Shaping a nanobody against a YdhG-like protein

The target is a YdhG-like domain-containing protein from the Terrabacteria group, possibly just one domain of it.

Target sequence: MFRYNADATAYIESRVSPQREICQALRELILGNFQHMVEEYKWRYPAYYYQRRRICLIGGFKHHANIELFYGAHLKDSKGQIAGLGKHTRHIKFTSLKEIDAPYLVDLVQQSITLSQTNPRR

Starting nanobody: QVQLVESGGGLVQAGDSLRLSCAASGRTSSLKAMAWFRQAPGKEREFVAAISLSSGYTYYADSVRGRFTISKDNAKNTVNLRMNSLKSEDTAIYYCAAKNFRSRRYFPFENMYLYWGQGTQVTVSS

In silico complex, binder last:
């Protein structure tokens, strides 16, 4: 069993469909595949920390949902889906559950955890 | 890491029954649900059935409801698919899949499954 943060739950439940369902799927993927991942509510979004290091956050918007990857610019991106112009933080956008790719996202989060342990920028 | 191995496929006649098994090995304690998908030649892979490993809750695609039964054997780390009243349209490669979270909402979505078997062929002749 993984623990949900109450404020993150309220945030996700307040999104419109399909962003609500996408955010809930992303949350479950992150928490289900990383036993020691901690869900917080930071910067008005669900945010995910591994050993007190920030890894990613998720958000639901008018036309899409995002996973924001704090190490995004530094990841090996096998499918080329990471977007944005940030020096470090990048994102992947989702408009449906079908666009979620569990093996791909789990690999990116694992790489982020590894980088956070060897290069703790934040 | 989890490995999934399917068995029990083969050639049968329409109206026959067949039982598929999926054996899970490796770090299986993290698994929360298992499912069967199938892919006929020239078609997209489609959901067949899923089961929650903790509660035993089952969910079926409409095309197989009432004919197929998914079940689990926790002592053997296996999931079975009993297929009754087989039709030619059931001809496909059947894949076992597993995921690390239990939400039933995501049972039909192949993209939410982390682990996959190699598949087993089921051929139903007229």
């Amino acid at each position: 069993m993984f623990r949900y943060n109450a404020d993150a739950t309220a945030y996700i439940e307040s999104r419109v469909s399909p962003q609500r369902e996408i955010c809930q799927a992303l949350r479950e993927l992150i928490l289900g595949n990383f036993q020691h991942m901690v869900e917080e509510y930071k910067w008005r979004y669900p945010a995910y920390y591994y050993q007190r290091r920030r890894i990613c956050l998720i958000g639901g918007f008018k036309h899409h949902a995002n996973i924001e990857l704090f190490y995004g610019a530094h990841l090996k991106d096998s499918k080329g889906q990471i977007a944005g112009l940030g020096k470090h933080t990048r994102h992947i956008k989702f408009t449906s559950l079908k666009e979620i790719d569990a093996p791909y996202l789990v690999d990116l989060v694992q790489q982020s955890i590894t980088l956070s342990q060897t290069n703790p920028r934040r | 890491q989890v490995q999934l191995v399917e068995s029990g496929g083969g050639l049968v006649q329409a109206g026959d029954s067949l039982r598929l098994s999926c054996a899970a090995s490796g770090r299986t304690s993290s698994l929360k649900a298992m499912a069967w998908f199938r892919q006929a030649p020239g078609k997209e892979r489609e959901f067949v059935a899923a089961i929650s490993l903790s509660s035993g809750y089952t969910y079926y695609a409409d095309s197989v409801r009432g004919r197929f039964t998914i079940s689990k054997d926790n002592a053997k780390n296996t999931v079975n698919l009993r297929m009754n009243s087989l039709k030619s349209e059931d001809t496909a490669i059947y894949y076992c899949a597993a995921k690390n979270f239990r939400s039933r909402r995501y049972f039909p979505f192949e993209n939410m499954y982390l682990y996959w078997g190699q598949g087993t062929q089921v051929t139903v002749s007229s």

The site is mostly helical, with the target's Glu21 to Asn33 on one side and Leu97 to Val106 on the other. Every replacement lies in the nanobody's CDR3 loop, and numbering is sequential along each chain, not by an antibody scheme. All structures and binding changes here are computed, and none has been checked by measurement. Each trial builds on the current lead, initially the starting nanobody.

Problem: Trial 1 makes Arg102→Asn and Arg105→Val. These arginines only graze target Met1 and Glu21, respectively. What happens?

Solution: The variant underperforms in silico and is dropped. Neither new residue holds a steady contact, though binder Tyr106 gains target Gln24. Losing positive charge near an acidic helix may be the cost.

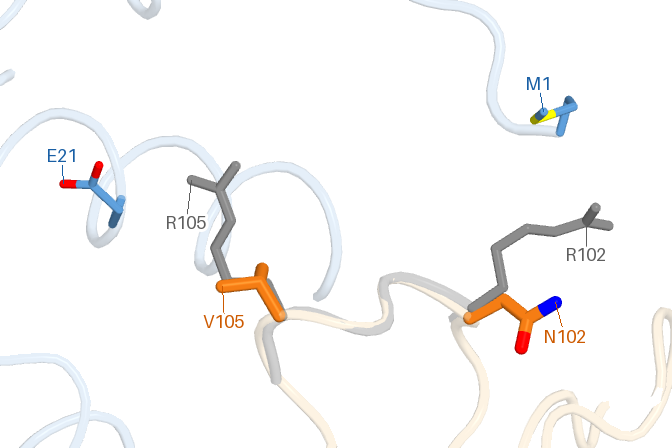
Arg102→Asn and Arg105→Val near target Met1 and Glu21, with old side chains gray, new ones orange and target residues blue. Each close-up shows one of several predicted models, with close polar atoms joined by dashes; the description keeps to bonds found in a majority of the models.

Problem: Trial 2 combines Asn100→Asp and Tyr106→Phe. Asn100 hydrogen-bonds to target Asn33, while Tyr106 bonds to the backbone of target Glu21 and Ala25 and rests on Ala25 and Leu97. How does the pair fare?

Solution: It comes out far behind in the prediction, with no reliable placement on the target. Both replacements remove hydrogen-bond donors, and either could be responsible.

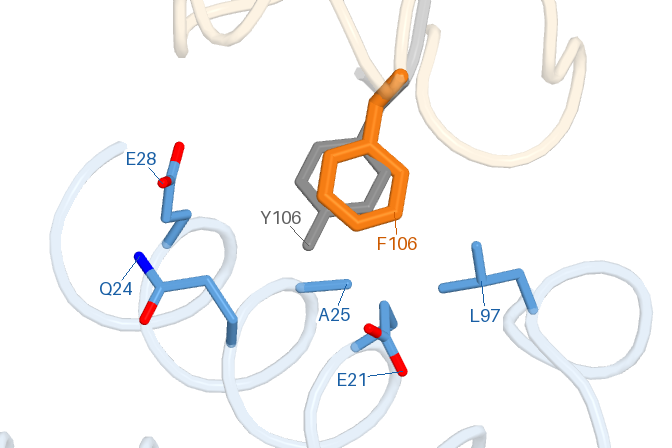
Tyr106→Phe, overlaid on the earlier pose, near target Glu21, Ala25 and Leu97.

Problem: Trial 3 tries Asn100→Ser, opposite target Asn33, and Leu114→Phe, where leucine lies against target Pro103 and Val106. What is the effect?

Solution: The pair is predicted to weaken binding greatly, and the complex becomes uncertain. Serine may be too short, or the ring too bulky.

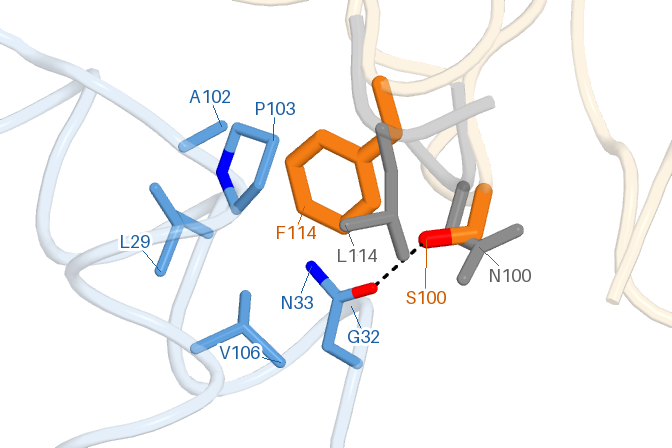
Asn100→Ser and Leu114→Phe near target Asn33, Pro103 and Val106.

Problem: Trial 4 makes Phe109→Asp and Leu114→Met. Phe109 covers target Leu97, and Leu114 meets target Pro103 and Val106. Better or worse?

Solution: This is predicted to be very harmful, leaving no trustworthy pose. A charge beside leucine is plausibly costly, though the replacements cannot be separated.

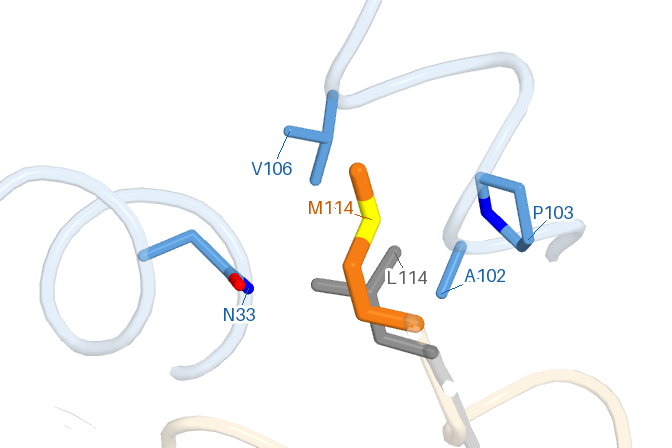
Leu114→Met near target Ala102, Pro103 and Val106.

Problem: Trial 5 pairs Asn100→Phe, at target Asn33, with Asn111→Glu. Asn111 touches target Lys98 and Ile100 and bonds to the backbone of Ile100 and Ala102. What follows?

Solution: The pair is predicted to diminish binding. Both residues keep their packing, but the bonds to target Asn33 and Ile100 vanish, probably because neither new side chain donates hydrogen bonds. Binder Met112 gains target Leu29, while binder Tyr106 loses target Leu97.

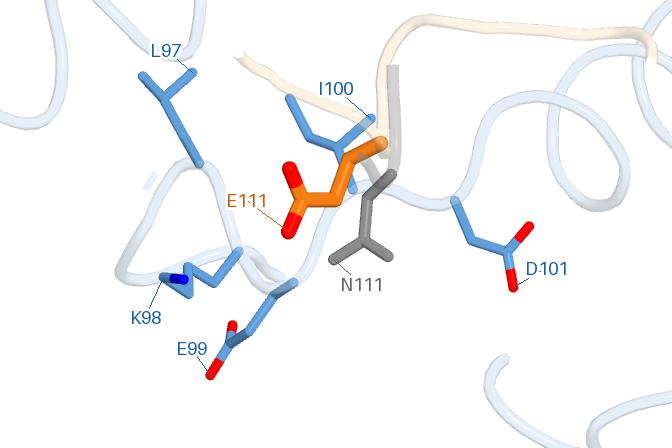
Asn111→Glu near target Lys98 and Ile100.

Problem: Trial 6 makes Asn100→Thr, facing target Asn33, and Phe101→Tyr, whose original ring lies on target Glu28 and Leu29. How does it compare?

Solution: It underperforms badly in silico and finds no convincing position. The lost amide or the added hydroxyl could be at fault.

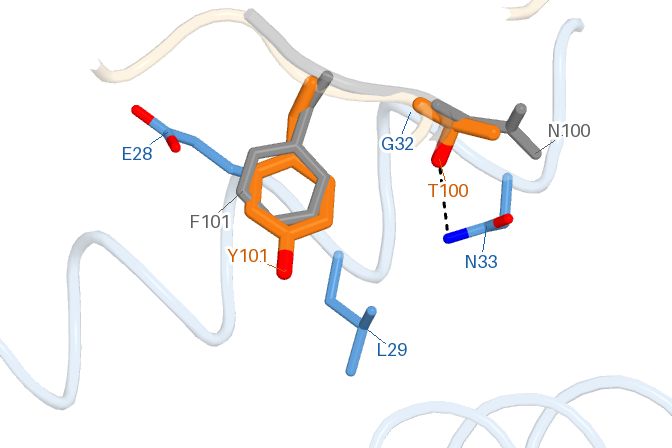
Asn100→Thr and Phe101→Tyr near target Glu28, Leu29 and Asn33.

Problem: Trial 7 introduces Asn100→Pro and Tyr113→Arg. Asn100 bonds to target Asn33, and Tyr113 just brushes target Ala102 and Pro103. What results?

Solution: The variant falls far behind in the prediction, and its pose is unreliable. Proline cannot donate a hydrogen bond and may distort the loop here.

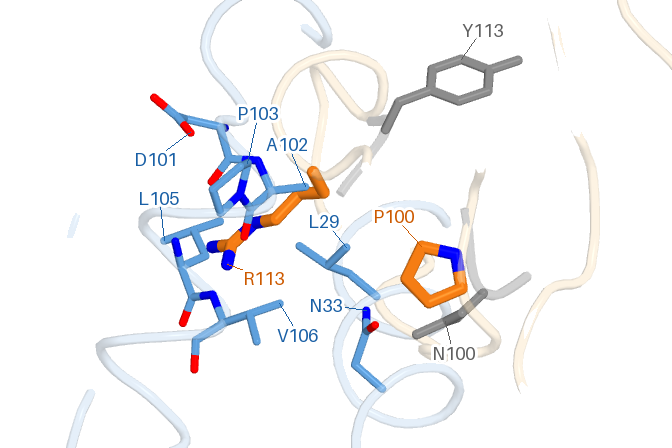
Asn100→Pro and Tyr113→Arg, overlaid on the earlier pose, near target Asn33, Ala102 and Pro103.

Problem: Trial 8 tests Phe109→Tyr, over target Leu97, and Met112→Leu, where methionine touches target Ala25 and Ile100. What happens?

Solution: The variant outperforms in silico and becomes the current lead. Tyr109 stays on target Leu97, Leu112 keeps only target Ile100, and binder Asn100 gains target Gly32. Both replacements preserve nonpolar packing, but the contacts do not clearly explain the gain.

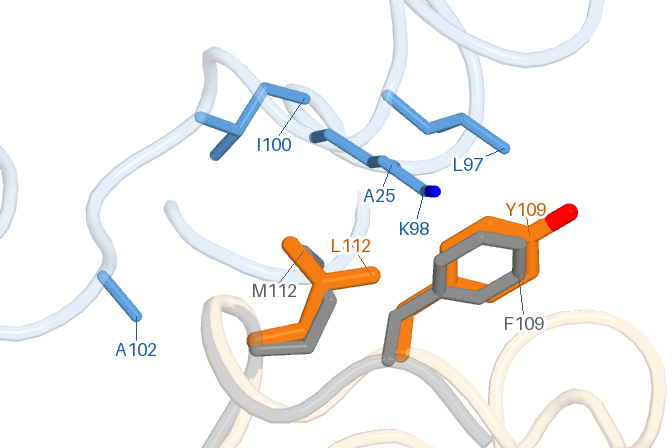
Phe109→Tyr and Met112→Leu near target Ala25, Leu97 and Ile100.

Problem: Trial 9 makes Tyr109→Phe and Leu112→Val, at the contacts with target Leu97 and Ile100, respectively. How does this fare?

Solution: It is predicted to diminish binding sharply. Phe109 still covers target Leu97, but Val112 only skims target Leu29, Ile100 and Ala102, suggesting too short a reach. Binder Asn111 trades a bond to target Leu97's backbone for one to Lys98's.

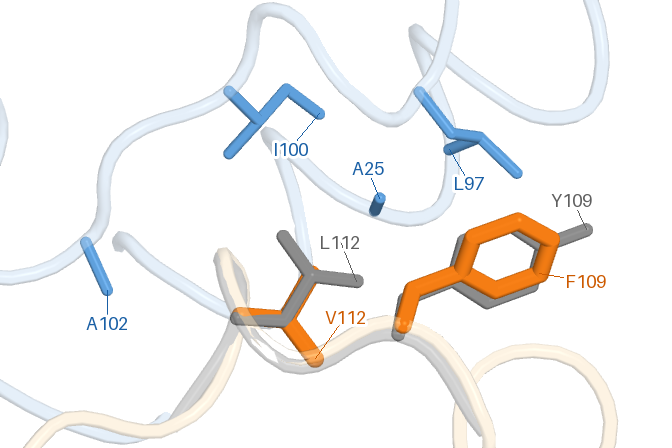
Tyr109→Phe and Leu112→Val near target Leu97, Ile100 and Ala102.

Problem: Trial 10 combines Phe101→Trp and Tyr106→Arg. In the current lead, Phe101 touches target Ala25, Glu28 and Leu29, while Tyr106 spans target Gln24, Ala25, Glu28 and Leu97 and makes its backbone bonds. What is the outcome?

Solution: The pair underperforms heavily in silico. Trp101 swaps target Ala25 for Phe2. Arg106 forms a salt bridge with target Glu28 but loses Gln24 and the backbone bonds, and binder Asn100 and Leu114 lose target Gly32 and Val106, respectively. The new charge pair apparently cannot offset the disturbed packing.

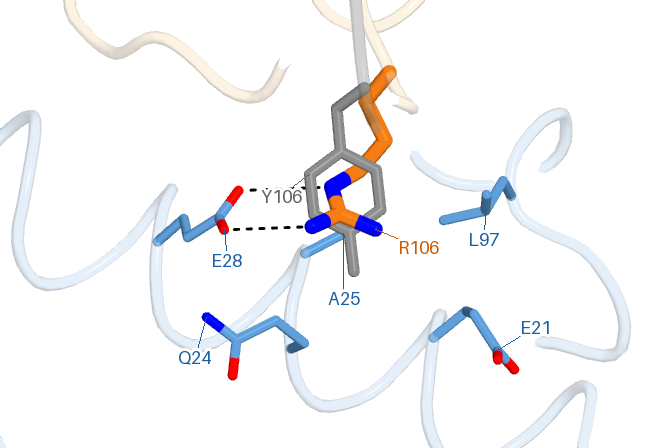
Tyr106→Arg near target Gln24, Ala25, Glu28 and Leu97.

Problem: Trial 11 makes Asn100→Arg, at target Gly32 and Asn33, and Tyr106→His, on the patch around target Ala25. Better or worse?

Solution: The prediction puts it far behind. Arg100 packs without bonding to target Asn33. His106 loses the backbone bonds and target Glu28, and binder Ser103 loses its hydrogen bond to that glutamate. A smaller, more polar ring may cover this patch poorly.

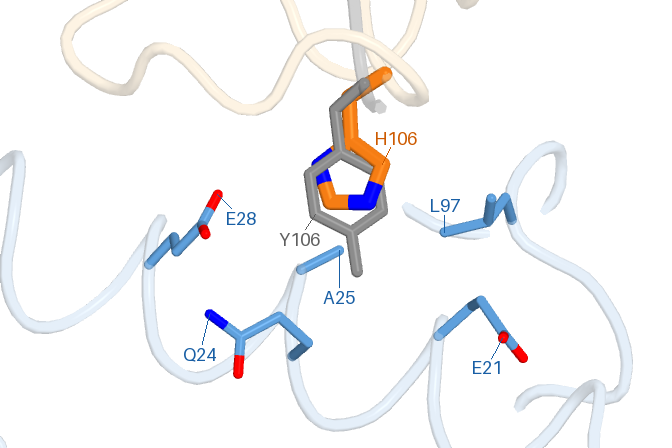
Tyr106→His near target Gln24, Ala25, Glu28 and Leu97.

Problem: Trial 12 tries Phe101→Leu, against target Ala25, Glu28 and Leu29, with Tyr109→Pro, against target Leu97. What follows?

Solution: These are predicted to be very harmful, and no dependable complex emerges. Leucine may fit poorly, or proline may bend the loop away from the target.

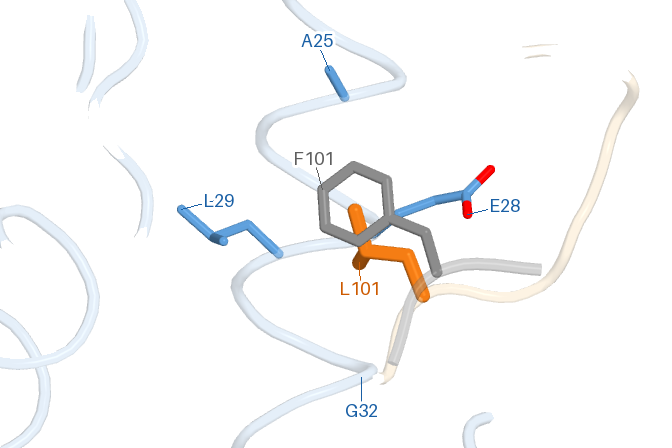
Phe101→Leu, overlaid on the earlier pose, near target Ala25, Glu28 and Leu29.

Problem: Trial 13 pairs Tyr106→Asp, on the patch around target Ala25, with Leu114→Val, at target Pro103 and Val106. What is the effect?

Solution: Binding is predicted to weaken greatly. Asp106 merely grazes target Leu97, and Val114 keeps only target Val106. The nanobody shifts, bringing its Arg27 and Ser30 to target Gln35 and Gly32 and breaking its Ser103 bond to target Glu28. Nearby target glutamates probably repel the aspartate.

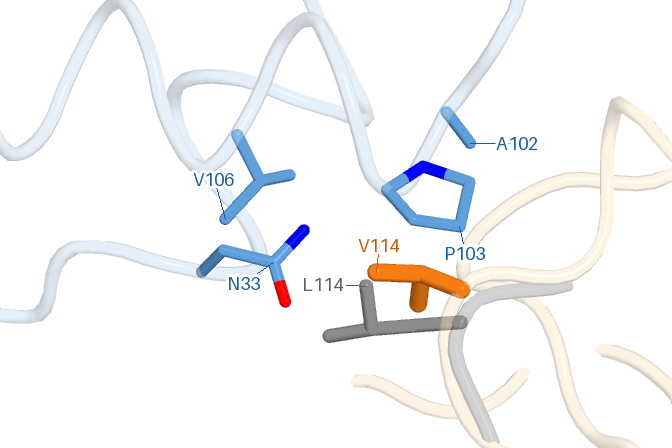
Leu114→Val near target Pro103 and Val106.

Problem: Trial 14 makes Arg102→Pro and Tyr106→Phe. Arg102 now rests on target Met1, and Tyr106 bonds to the backbone of target Glu21 and Ala25. How does it compare?

Solution: It comes out ahead in the prediction and becomes the current lead. Pro102 meets target Phe2 and may stiffen the loop. Phe106 loses both bonds yet retains target Gln24, Ala25, Glu28 and Leu97. The hydroxyl seems dispensable, which casts suspicion on Asp100 in trial 2.

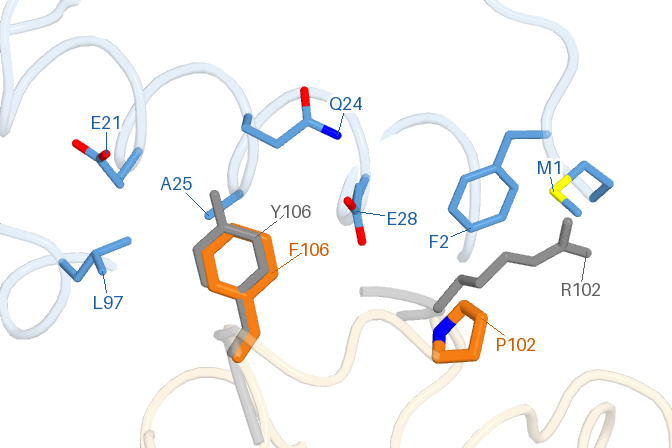
Arg102→Pro and Tyr106→Phe near target Phe2, Ala25, Glu28 and Leu97.

Problem: Trial 15 tests Phe106→Asp, on the patch around target Ala25, and Tyr109→Ser. Both rings touch target Leu97. What happens?

Solution: The variant underperforms severely in silico, without a credible pose. Small polar residues probably leave this nonpolar surface uncovered.

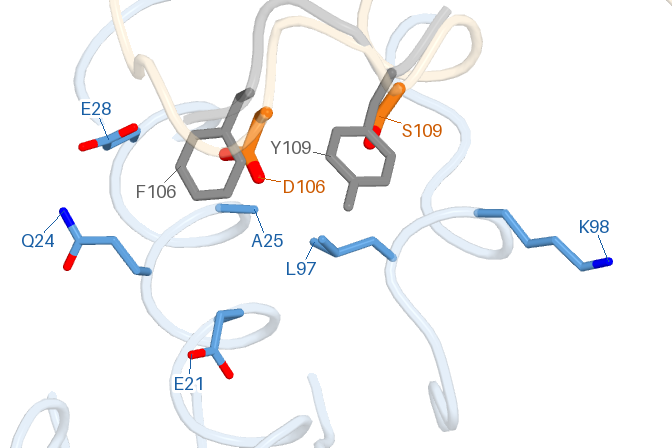
Phe106→Asp and Tyr109→Ser near target Ala25, Glu28 and Leu97.

Problem: Trial 16 combines Phe101→Met and Leu114→Met. Phe101 now touches target Phe2, Glu28 and Leu29, and Leu114 touches target Pro103 and Val106. What results?

Solution: The pair is predicted to boost binding and becomes the current lead. Met101 exchanges target Phe2 for Ala25, and Met114 adds target Ala102. Binder Pro102 and Ser103 make new contacts with target Glu28, and binder Arg105 forms a salt bridge with target Glu21. Flexible methionines may let the loop settle, though neither earns the credit alone.

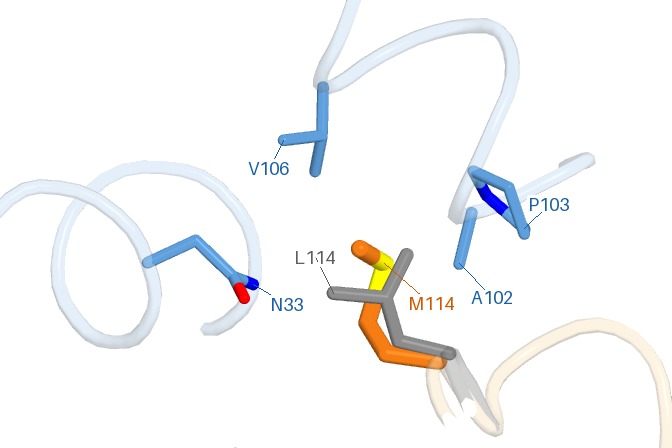
Leu114→Met near target Ala102, Pro103 and Val106.

Problem: Trial 17 makes Arg105→Thr, at the salt bridge with target Glu21, and Met114→Ser, against target Ala102, Pro103 and Val106. How does it fare?

Solution: It is predicted to be very harmful. Thr105 holds no lasting contact, and Ser114 only brushes target Asn33 and Ala102. Lost charge pairing and lost packing probably both matter.

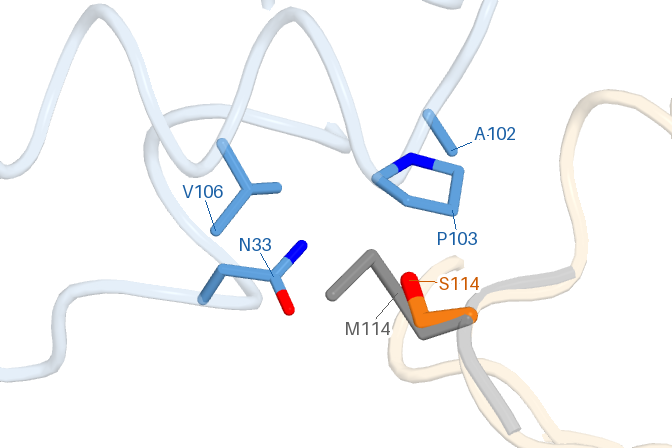
Met114→Ser near target Asn33, Ala102, Pro103 and Val106.

Problem: Trial 18 tries Ser103→Lys and Asn111→Gln. Ser103 hydrogen-bonds to target Glu28, and Asn111 to the backbone of target Leu97, Ile100 and Ala102. What is the outcome?

Solution: The variant comes out behind in the prediction. Lys103 touches target Glu28 without bonding, and Gln111 keeps only its contact with target Lys98 and its backbone bond to Ala102. The longer side chains probably overshoot their partners.

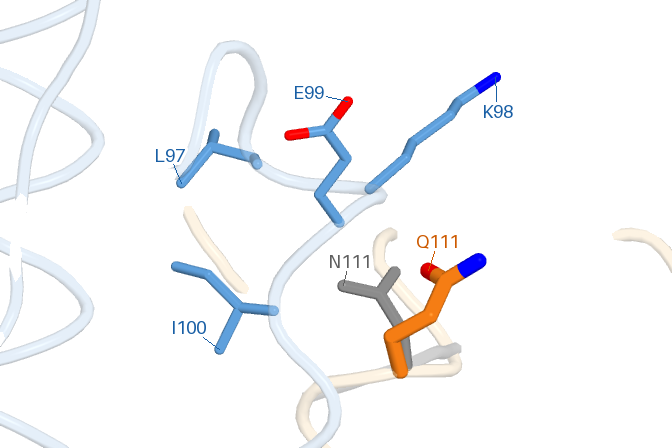
Asn111→Gln near target Leu97, Lys98 and Ile100.

The best design is therefore that of trial 16, which far outperforms the start in silico and has a confidently modelled interface. It carries Phe101→Met, Arg102→Pro, Tyr106→Phe, Phe109→Tyr, Met112→Leu and Leu114→Met.

Final nanobody: QVQLVESGGGLVQAGDSLRLSCAASGRTSSLKAMAWFRQAPGKEREFVAAISLSSGYTYYADSVRGRFTISKDNAKNTVNLRMNSLKSEDTAIYYCAAKNMPSRRFFPYENLYMYWGQGTQVTVSS

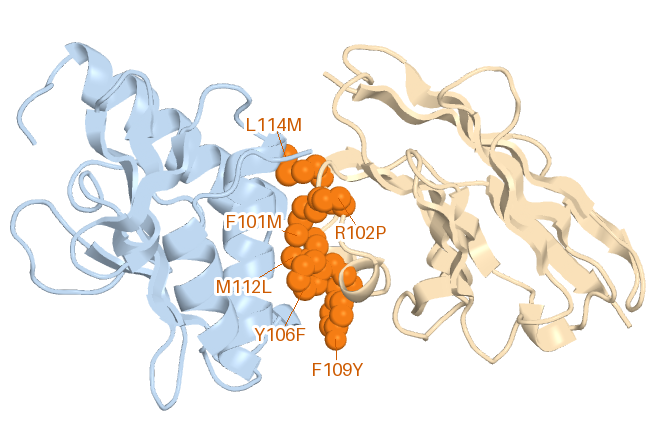
The final complex, with the target pale blue, the nanobody pale orange and replaced side chains as orange spheres.

Although every replacement was tested in a pair, the predictions favor a consistent pattern. Binder positions 106 and 109 want aromatic rings around target Leu97. Nonpolar side chains with enough reach suit the other patches: binder Met101 on target Ala25 and Leu29, Leu112 on target Ile100, and Met114 on target Pro103 and Val106. Binder Pro102 fits beside target Phe2.

The predictions also favor keeping the binder's polar anchors: Asn100 for target Asn33, Ser103 for target Glu28, Arg105 for target Glu21, and Asn111 for the target backbone around Ile100. They argue against replacing these anchors, putting charged or small polar residues at binder positions 106 and 109, or shortening the side chains at binder positions 112 and 114.